Interviewer: A tyrosine on a strand, beside a helix rich in greasy side chains, marks this site on a DUF3558 domain-containing protein from Tessaracoccus antarcticus. The binder is a nanobody, numbered sequentially rather than by an antibody scheme.

The target sequence is MLAAFTLASCTMTGNGVLPSPSPPETPISSPVDPPSPSAGEPTDDVFVPEDFDWGEFPPKSFENLKDLADPVFPETVLTYTLESSSPSSSLSIGSYVDPAAVATMQASVYSSPFIYKTIVEGLVGPEYHGRPVCGRPESSPEQVTCVMIGQLGVLSVVTPAPLPIEDVATFTEAIYDLL

The starting nanobody is EVQLLESGGGLVQAGDSLRLSCAASGRTLSIVNMGWFRQAPGKEREFVAAIIWSVGVAYYADSVKGRFTISRDNAKNTVYLQMNSLKPEDTAIYYCAAALEFREDEYESEDGADYWGQGTQVTVSS

Here is the predicted structure of the unmutated complex.
């Protein structure tokens, strides 16, 4: 059914976990010291596999990704203020309002990076707007949806009322950098 | 605890349409995606369609693309499956399912669903 998604991605990382292979292995890259990630610095190993079939609109970059594991929604993003949040282990939601513009943004953080491809493939008119991919769900064509991938999750931002795509993309990048 | 209640099944002729509904109740805030599976007699349950709840994005099995449409009503915590151009091969018990996690290998698998409805029969006669 989803052979492309079963994903060698989990097994492709396994060459460092497996018992000693019979044939010698050559590393693809020049290895540096195998540091424990302890300094808060992003690791050189990307959890999200770049060689996974991400479809027509892969993440814009796999460098410097936020992990998105336990999001803490900032109180302020641009002109928006956090109105409510619903933390969860699998899906955390923050609702933002700009009372001057009478506008709302809903930020959702999913605990799976692979939901990115499923969301993007369901958008009509997907385009890069900076780092995010933005488009409109076929079932809710009045809504703008923007998505950005993280190491361990996905940020999506949806507006229930029509707003320019660029405003949603700008909000998406701003909240991503604060998470 | 989430409860799922399907409705809308029935007996129709080939080429007809039916609309299924599935209302979710209980602790629905944690639902990541929600959708439909079906099981024909003597066959394994197979994925039909689902919607990722918070973004409203739908995805479908290849066998139903273009004929079936899934949609949602957030206010009623309800998903709908509009089934058009029905064929005898669509005869099955249709089960609503909800998932609390999106797992890359299981989002079209029954193993990825956390809650199930009791099912509603759809019969398409030629």
């Amino acid at each position: 059914m989803l052979a492309a998604f079963t994903l060698a991605s989990c097994t492709m990382t396994g060459n460092g976990v497996l018992p000693s292979p019979s044939p010698p292995e050559t590393p693809i890259s020049s290895p540096v010291d195998p540091p424990s990630p302890s300094a808060g610095e992003p690791t050189d190993d990307v959890f999200v596999p770049e060689d996974f079939d991400w479809g027509e609109f892969p993440p814009k970059s796999f460098e410097n990704l936020k992990d998105l594991a336990d999001p803490v929604f900032p109180e302020t993003v641009l002109t928006y203020t956090l109105e409510s949040s619903s933390p969860s282990s699998s899906l955390s939601i923050g609702s933002y309002v700009d009372p001057a513009a009478v506008a709302t943004m809903q930020a959702s953080v999913y605990s799976s990076p692979f939901i990115y491809k499923t969301i993007v493939e369901g958008l009509v008119g997907p385009e890069y707007h900076g780092r995010p991919v933005c488009g409109r769900p076929e079932s809710s064509p009045e809504q703008v949806t923007c998505v950005m991938i993280g190491q361990l999750g996905v940020l999506s931002v949806v507006t229930p009322a029509p707003l320019p795509i660029e405003d949603v993309a700008t909000f998406t990048e701003a909240i991503y950098d604060l998470l | 605890e989430v409860q799922l209640l399907e409705s809308g099944g029935g007996l129709v002729q080939a080429g007809d349409s039916l609309r299924l509904s599935c209302a979710a109740s209980g602790r629905t805030l944690s639902i990541v995606n929600m959708g439909w599976f079906r099981q024909a007699p003597g066959k394994e349950r197979e994925f039909v369609a689902a919607i990722i709840w918070s973004v409203g994005v739908a995805y479908y099995a290849d066998s139903v693309k273009g004929r079936f449409t899934i949609s949602r009503d957030n206010a009623k915590n309800t998903v709908y499956l509009q089934m058009n151009s029905l064929k005898p091969e669509d005869t099955a018990i249709y089960y609503c399912a909800a998932a609390l996690e999106f797992r890359e290998d299981e989002y079209e698998s029954e193993d990825g669903a956390d809650y199930w409805g009791q099912g509603t029969q759809v019969t398409v006669s030629s």

How do they meet?

Designer: That tyrosine is the target's Tyr110, and the helix carries Phe114, Ile115, Thr118 and Ile119. The nanobody's CDR1 reaches the tyrosine, CDR2 spans strands and helix, and CDR3 lies against the helix and nearby loops. Every structure and every effect on binding here is a computer prediction, not a measurement.

Interviewer: What does Phe102Leu do in CDR3?

Designer: It comes out behind in the prediction. The binder's Phe102 rests on the target's Phe114, Ile115 and Thr118, and its backbone hydrogen-bonds to Ser112. Leucine reaches only Tyr110 and Ile115, and the nanobody docks differently. The smaller side chain probably covers the helix less well.

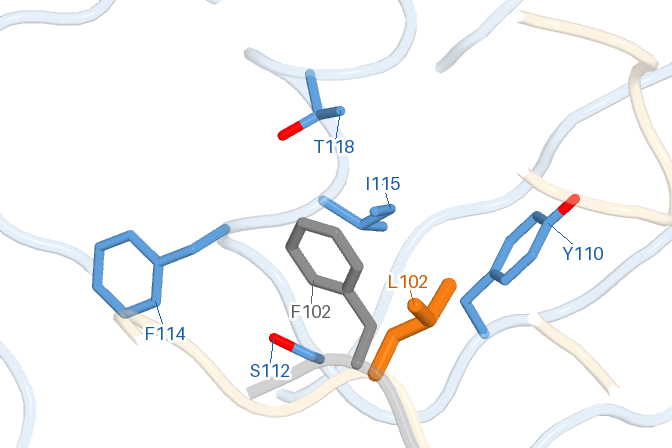
Phe102Leu near target Tyr110, Ser112, Phe114, Ile115 and Thr118, with the old side chain gray, the new one orange and target residues blue. Dashes in these pictures mark polar contacts in a single prediction; the description keeps to bonds found in a majority of the models.

Interviewer: And Tyr59Gly, in CDR2?

Designer: That candidate ranks worse. Tyr59 leans on the target's Thr118, whereas glycine has no side chain to offer. The binder's Tyr107 moves against Thr118, but Phe102 loses its hydrogen bond to Ser112. The starting design remains the parent sequence, the one each new mutation is made in and compared with.

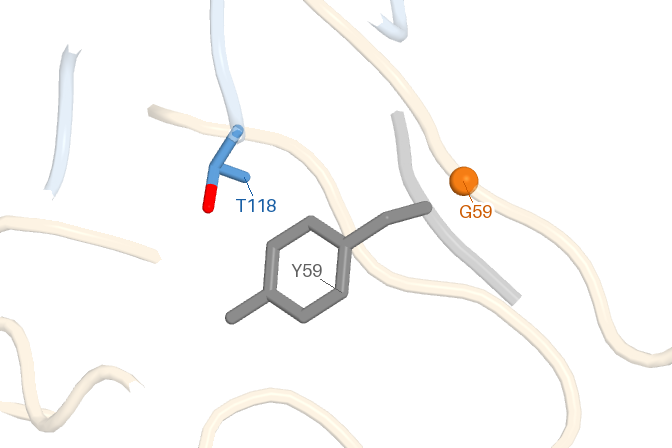
Tyr59Gly with target Thr118.

Interviewer: What about Val55Ile, also in CDR2?

Designer: The predicted loss is large. Valine nestles among the target's Ile119, Thr145 and Val158, and isoleucine keeps only Ile119. As the binder shifts, its Ser54 loses a hydrogen bond to Ser108, and Val32 leaves Tyr110. I infer that the space is too tight for an extra carbon.

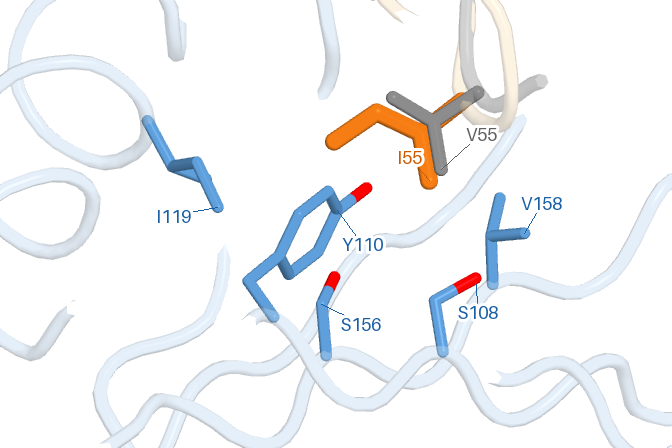
Val55Ile near target Ser108, Tyr110, Ile119, Ser156 and Val158, with the old binder laid onto the new pose.

Interviewer: How does Tyr107Arg fare in CDR3?

Designer: It comes out ahead in the prediction. Tyrosine only grazes the target's Thr118, while arginine hydrogen-bonds to it and forms a salt bridge with Glu121. A long, positively charged side chain plausibly suits this polar edge. The binder's Glu104 also gains a hydrogen bond to Thr118, though Phe102 gives up its bond to Ser112. This becomes the parent sequence.

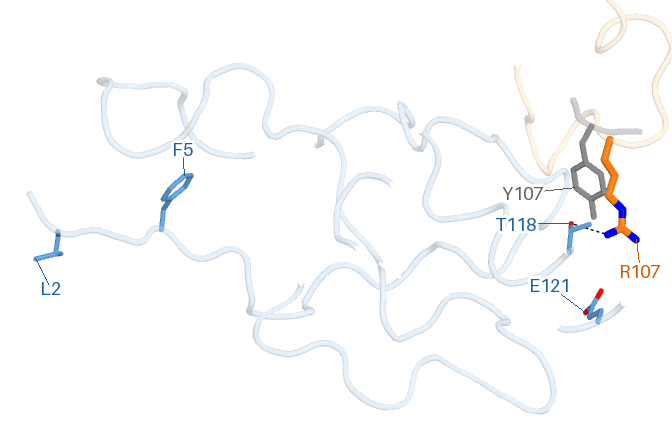
Tyr107Arg with target Leu2, Phe5, Thr118 and Glu121.

Interviewer: With that in place, what does Leu100Tyr do in CDR3?

Designer: The prediction is essentially unchanged. Both residues hydrogen-bond to the target's Ser90 through their backbone, which needs no particular side chain. The parent sequence keeps leucine.

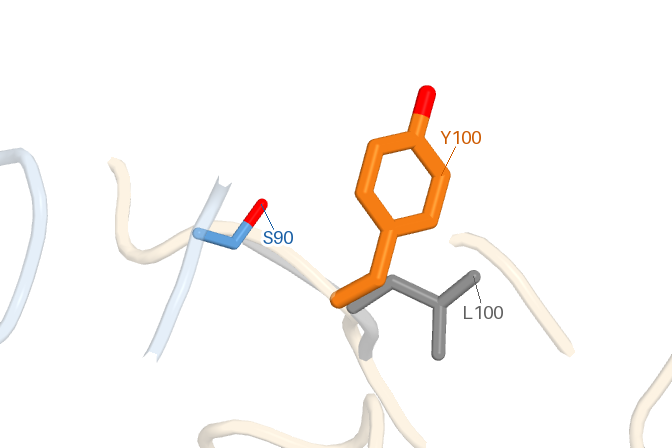
Leu100Tyr with target Ser90.

Interviewer: What happens with Ile52Thr in CDR2?

Designer: It is expected to be a weaker binder. Isoleucine fits against the target's Tyr110, Ile115 and Thr118, which the smaller, more polar threonine merely brushes. The binder's Ser54 also trades its hydrogen bond with Tyr110 for one with Gln106. Hydrophobic bulk seems to matter here, between strand and helix.

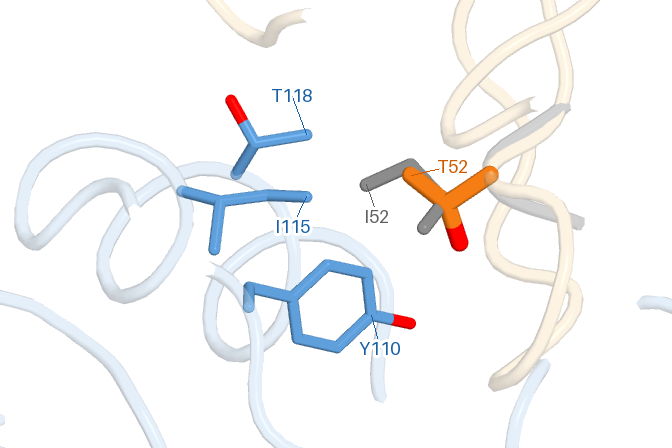
Ile52Thr near target Tyr110, Ile115 and Thr118, with the old binder laid onto the new pose.

Interviewer: And Phe102Arg?

Designer: It ranks far worse. In the parent sequence, the ring lies on the target's Ile115 and Thr118. With arginine, the prediction finds no reliable arrangement, so I can't describe new contacts. A charge is probably unwelcome on that largely nonpolar patch.

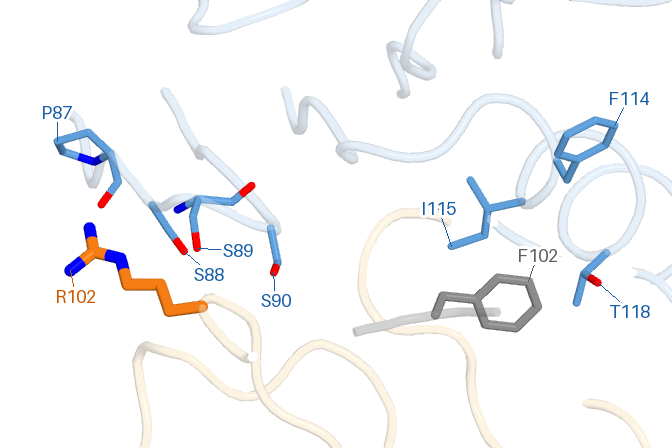
Phe102Arg laid onto the earlier design's pose, near target Ser90, Phe114, Ile115 and Thr118.

Interviewer: What is the effect of Arg107Phe?

Designer: The predicted effect is strongly negative. Phenylalanine can make neither the hydrogen bond to the target's Thr118 nor the salt bridge with Glu121, and it finds no lasting contact instead. The disturbance reaches CDR2, where the binder's Val55 comes away from Ile119 and Thr145.

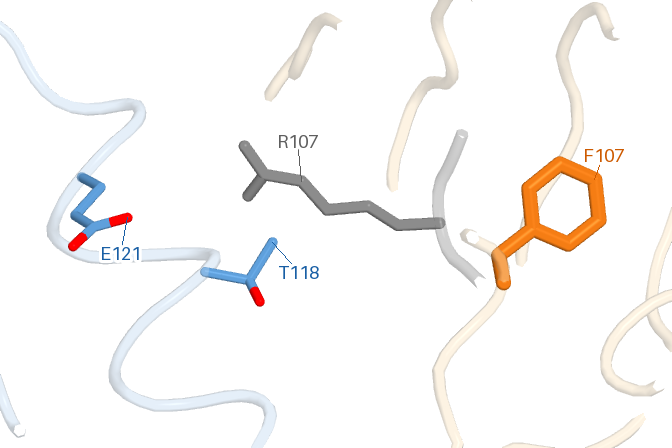
Arg107Phe with target Thr118 and Glu121.

Interviewer: How about Leu100Gln?

Designer: It ranks level with the parent sequence and isn't carried forward. The binder shifts, but the backbone hydrogen bond to the target's Ser90 survives the change from greasy to polar.

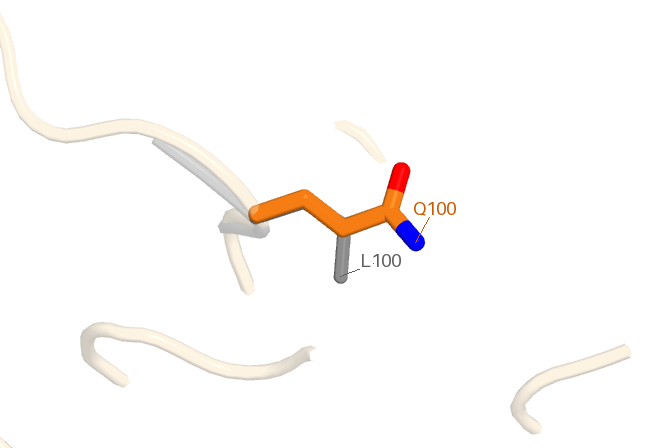
Leu100Gln, with no target residue close enough to be drawn.

Interviewer: And Leu100Trp?

Designer: There is no clear predicted gain or loss. Tryptophan keeps the same backbone bond to the target's Ser90, and its large ring adds no steady packing. Leucine stays.

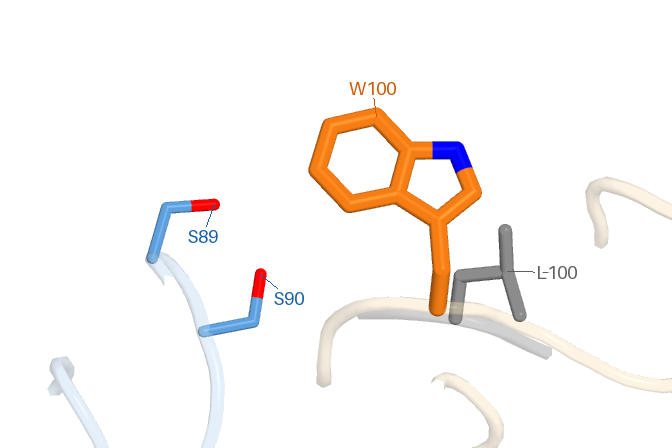
Leu100Trp with target Ser89 and Ser90.

Interviewer: What does Phe102Leu do now that the parent sequence has Arg107?

Designer: Again it ranks worse. Leucine holds the target's Ile115 but lets go of Thr118, and the binder's Val55 slips off Ile119 and Thr145. A loss in both backgrounds suggests that hydrophobicity alone is not enough, and that the ring's breadth matters.

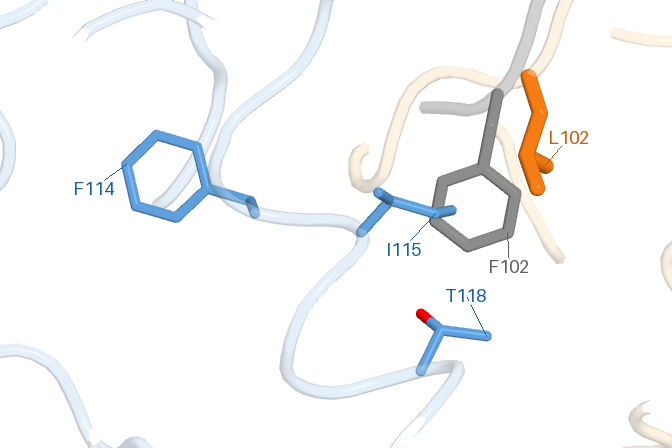
Phe102Leu with target Phe114, Ile115 and Thr118.

Interviewer: What about Tyr59Leu?

Designer: This is a predicted loss. Leucine still touches the target's Thr118, as tyrosine does, so that contact doesn't explain it. Elsewhere the binder's Trp53 gains contacts with Leu91 and Tyr110, while Ser54 loses its hydrogen bond to Tyr110. Since glycine also falls behind, tyrosine may help set how CDR2 sits.

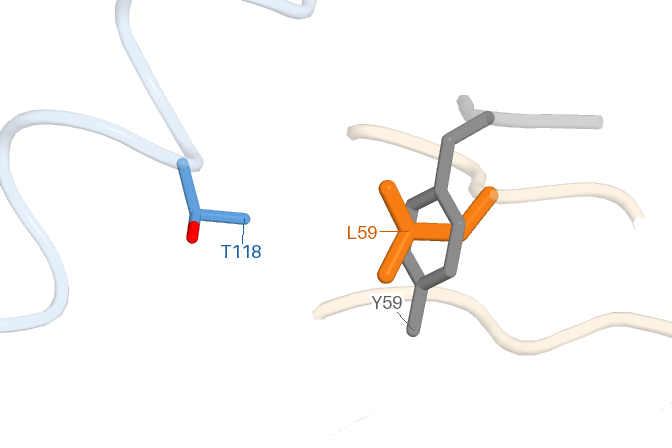
Tyr59Leu with target Thr118.

Interviewer: How does Glu104Tyr do in CDR3?

Designer: It is expected to be a stronger binder. Glutamate touches the target's Phe114 and hydrogen-bonds to Thr118. Tyrosine spreads across Phe52, Phe114 and Lys117, and a ring is a natural partner for aromatic neighbours and lysine's long carbon chain. That packing apparently outweighs losing the hydrogen bonds from both Glu104 and Arg107 to Thr118. The parent sequence now carries Glu104Tyr/Tyr107Arg.

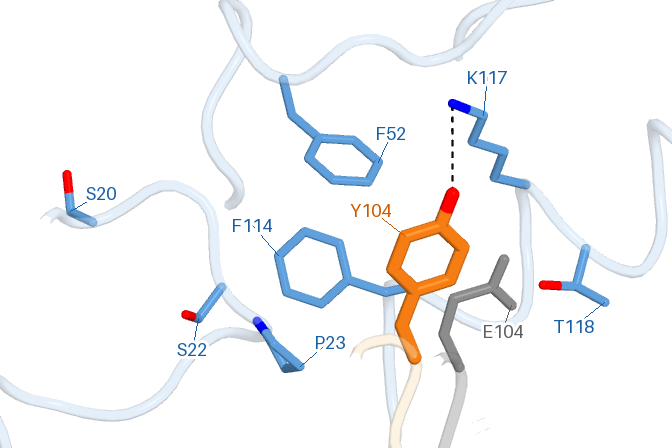
Glu104Tyr with nearby target residues including Phe52, Phe114, Lys117 and Thr118.

Interviewer: And Arg107Pro in that background?

Designer: It comes out far behind in the prediction. Arginine here only skims the target's Phe5 and Thr118, so proline's lack of contact hardly explains so large a drop. But the binder's Tyr104 also loses Phe52 and Lys117. Proline restricts the backbone, and may bend CDR3 away from the shape that presents that ring.

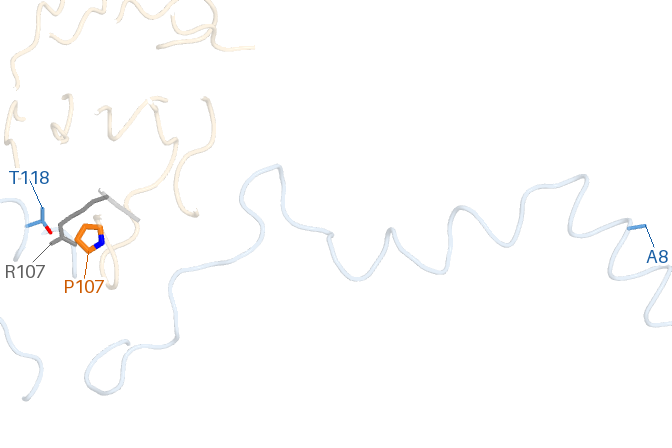
Arg107Pro with target Ala8 and Thr118.

Interviewer: What does Glu106Ser change in the same loop?

Designer: The predicted effect is neutral. Glutamate rests against the target's Phe5, and serine makes no consistent contact, so that touch seems dispensable. The parent sequence keeps Glu106.

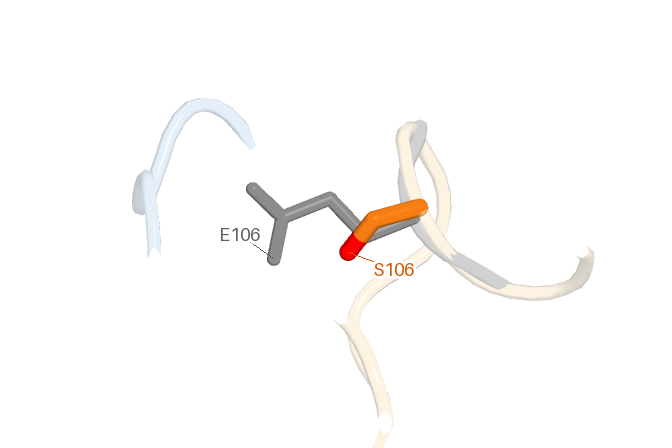
Glu106Ser, with the old binder laid onto the new pose and no target residue close enough to be drawn.

Interviewer: What happens with Val57Pro in CDR2?

Designer: It is expected to be a much weaker binder. Valine sits against the target's Ile119, Gly122, Leu123 and Pro137, where the helix gives way to loops. Proline retains only Ile119, and the nanobody takes a different pose. Its rigid ring and missing backbone NH probably distort CDR2.

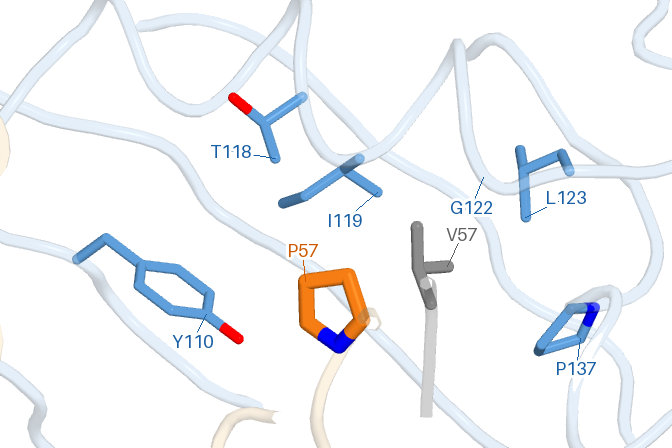
Val57Pro with target Tyr110, Thr118, Ile119, Gly122, Leu123 and Pro137.

Interviewer: And Tyr104Gly?

Designer: The candidate ranks worse. The packing on the target's Phe52 and Lys117 disappears, leaving only a faint touch on Phe114. The binder's Phe102 and Arg107 recover their hydrogen bonds to Ser112 and Thr118, respectively, but not enough to compensate. That supports the idea that the ring itself contributes.

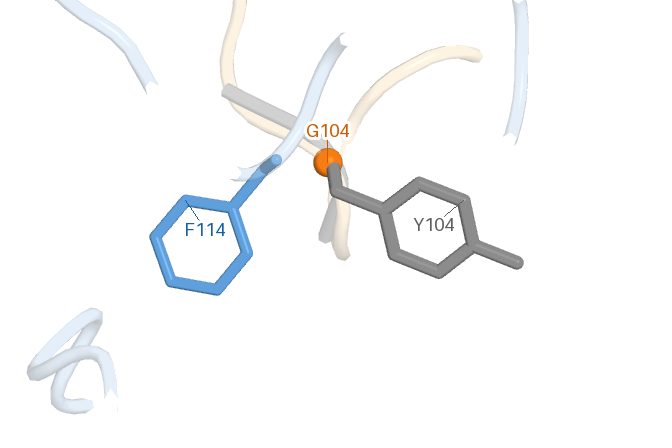
Tyr104Gly near target Phe114, with the old binder laid onto the new pose.

Interviewer: What about Leu100Thr?

Designer: It ranks about the same, so leucine stays. Threonine preserves the backbone hydrogen bond to the target's Ser90, as tyrosine, glutamine and tryptophan do. The side chain appears to matter little.

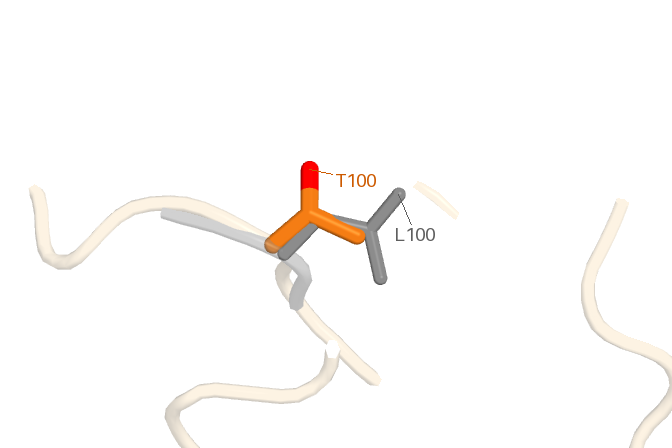
Leu100Thr, with no target residue close enough to be drawn.

Interviewer: Which design is best overall?

Designer: The one carrying Glu104Tyr/Tyr107Arg. It ranks far better than the starting nanobody, and its interface is predicted with confidence, though whether it really binds is unknown.

Its sequence is EVQLLESGGGLVQAGDSLRLSCAASGRTLSIVNMGWFRQAPGKEREFVAAIIWSVGVAYYADSVKGRFTISRDNAKNTVYLQMNSLKPEDTAIYYCAAALEFRYDERESEDGADYWGQGTQVTVSS

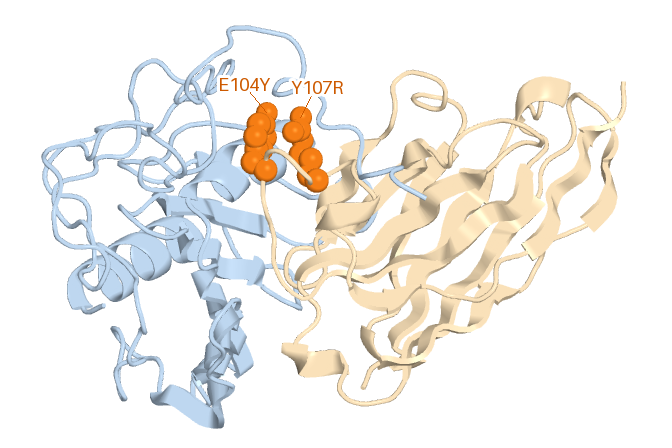
The whole final complex, with the target pale blue, the binder pale orange and the side chains that differ from the start as orange spheres.

Interviewer: So what does this target want from a binder?

Designer: The predictions favor closely fitted hydrophobic side chains in CDR2: Ile52 between the target's Tyr110 and its helix, Val55 among Ile119, Thr145 and Val158, and Val57 at the helix's end. Beside them, the binder's Ser54 hydrogen-bonds to Ser108 and Tyr110, though no candidate tests it directly.

They also favor aromatic rings along the helix, with the binder's Tyr59 on Thr118, Phe102 on Ile115 and Thr118, and Tyr104 against Phe52, Phe114 and Lys117. At binder position 107, arginine is preferred over every alternative tried, although its bonds to Thr118 and Glu121 are not steady features of the final model. Position 100 accepts varied side chains because its contact is through the backbone, and position 106 tolerates serine.

The changes to avoid, by these predictions, are extra bulk at binder position 55, a smaller polar residue at 52, loss of the rings at 59, 102 or 104, a positive charge at 102, phenylalanine at 107, and proline at 57 or 107.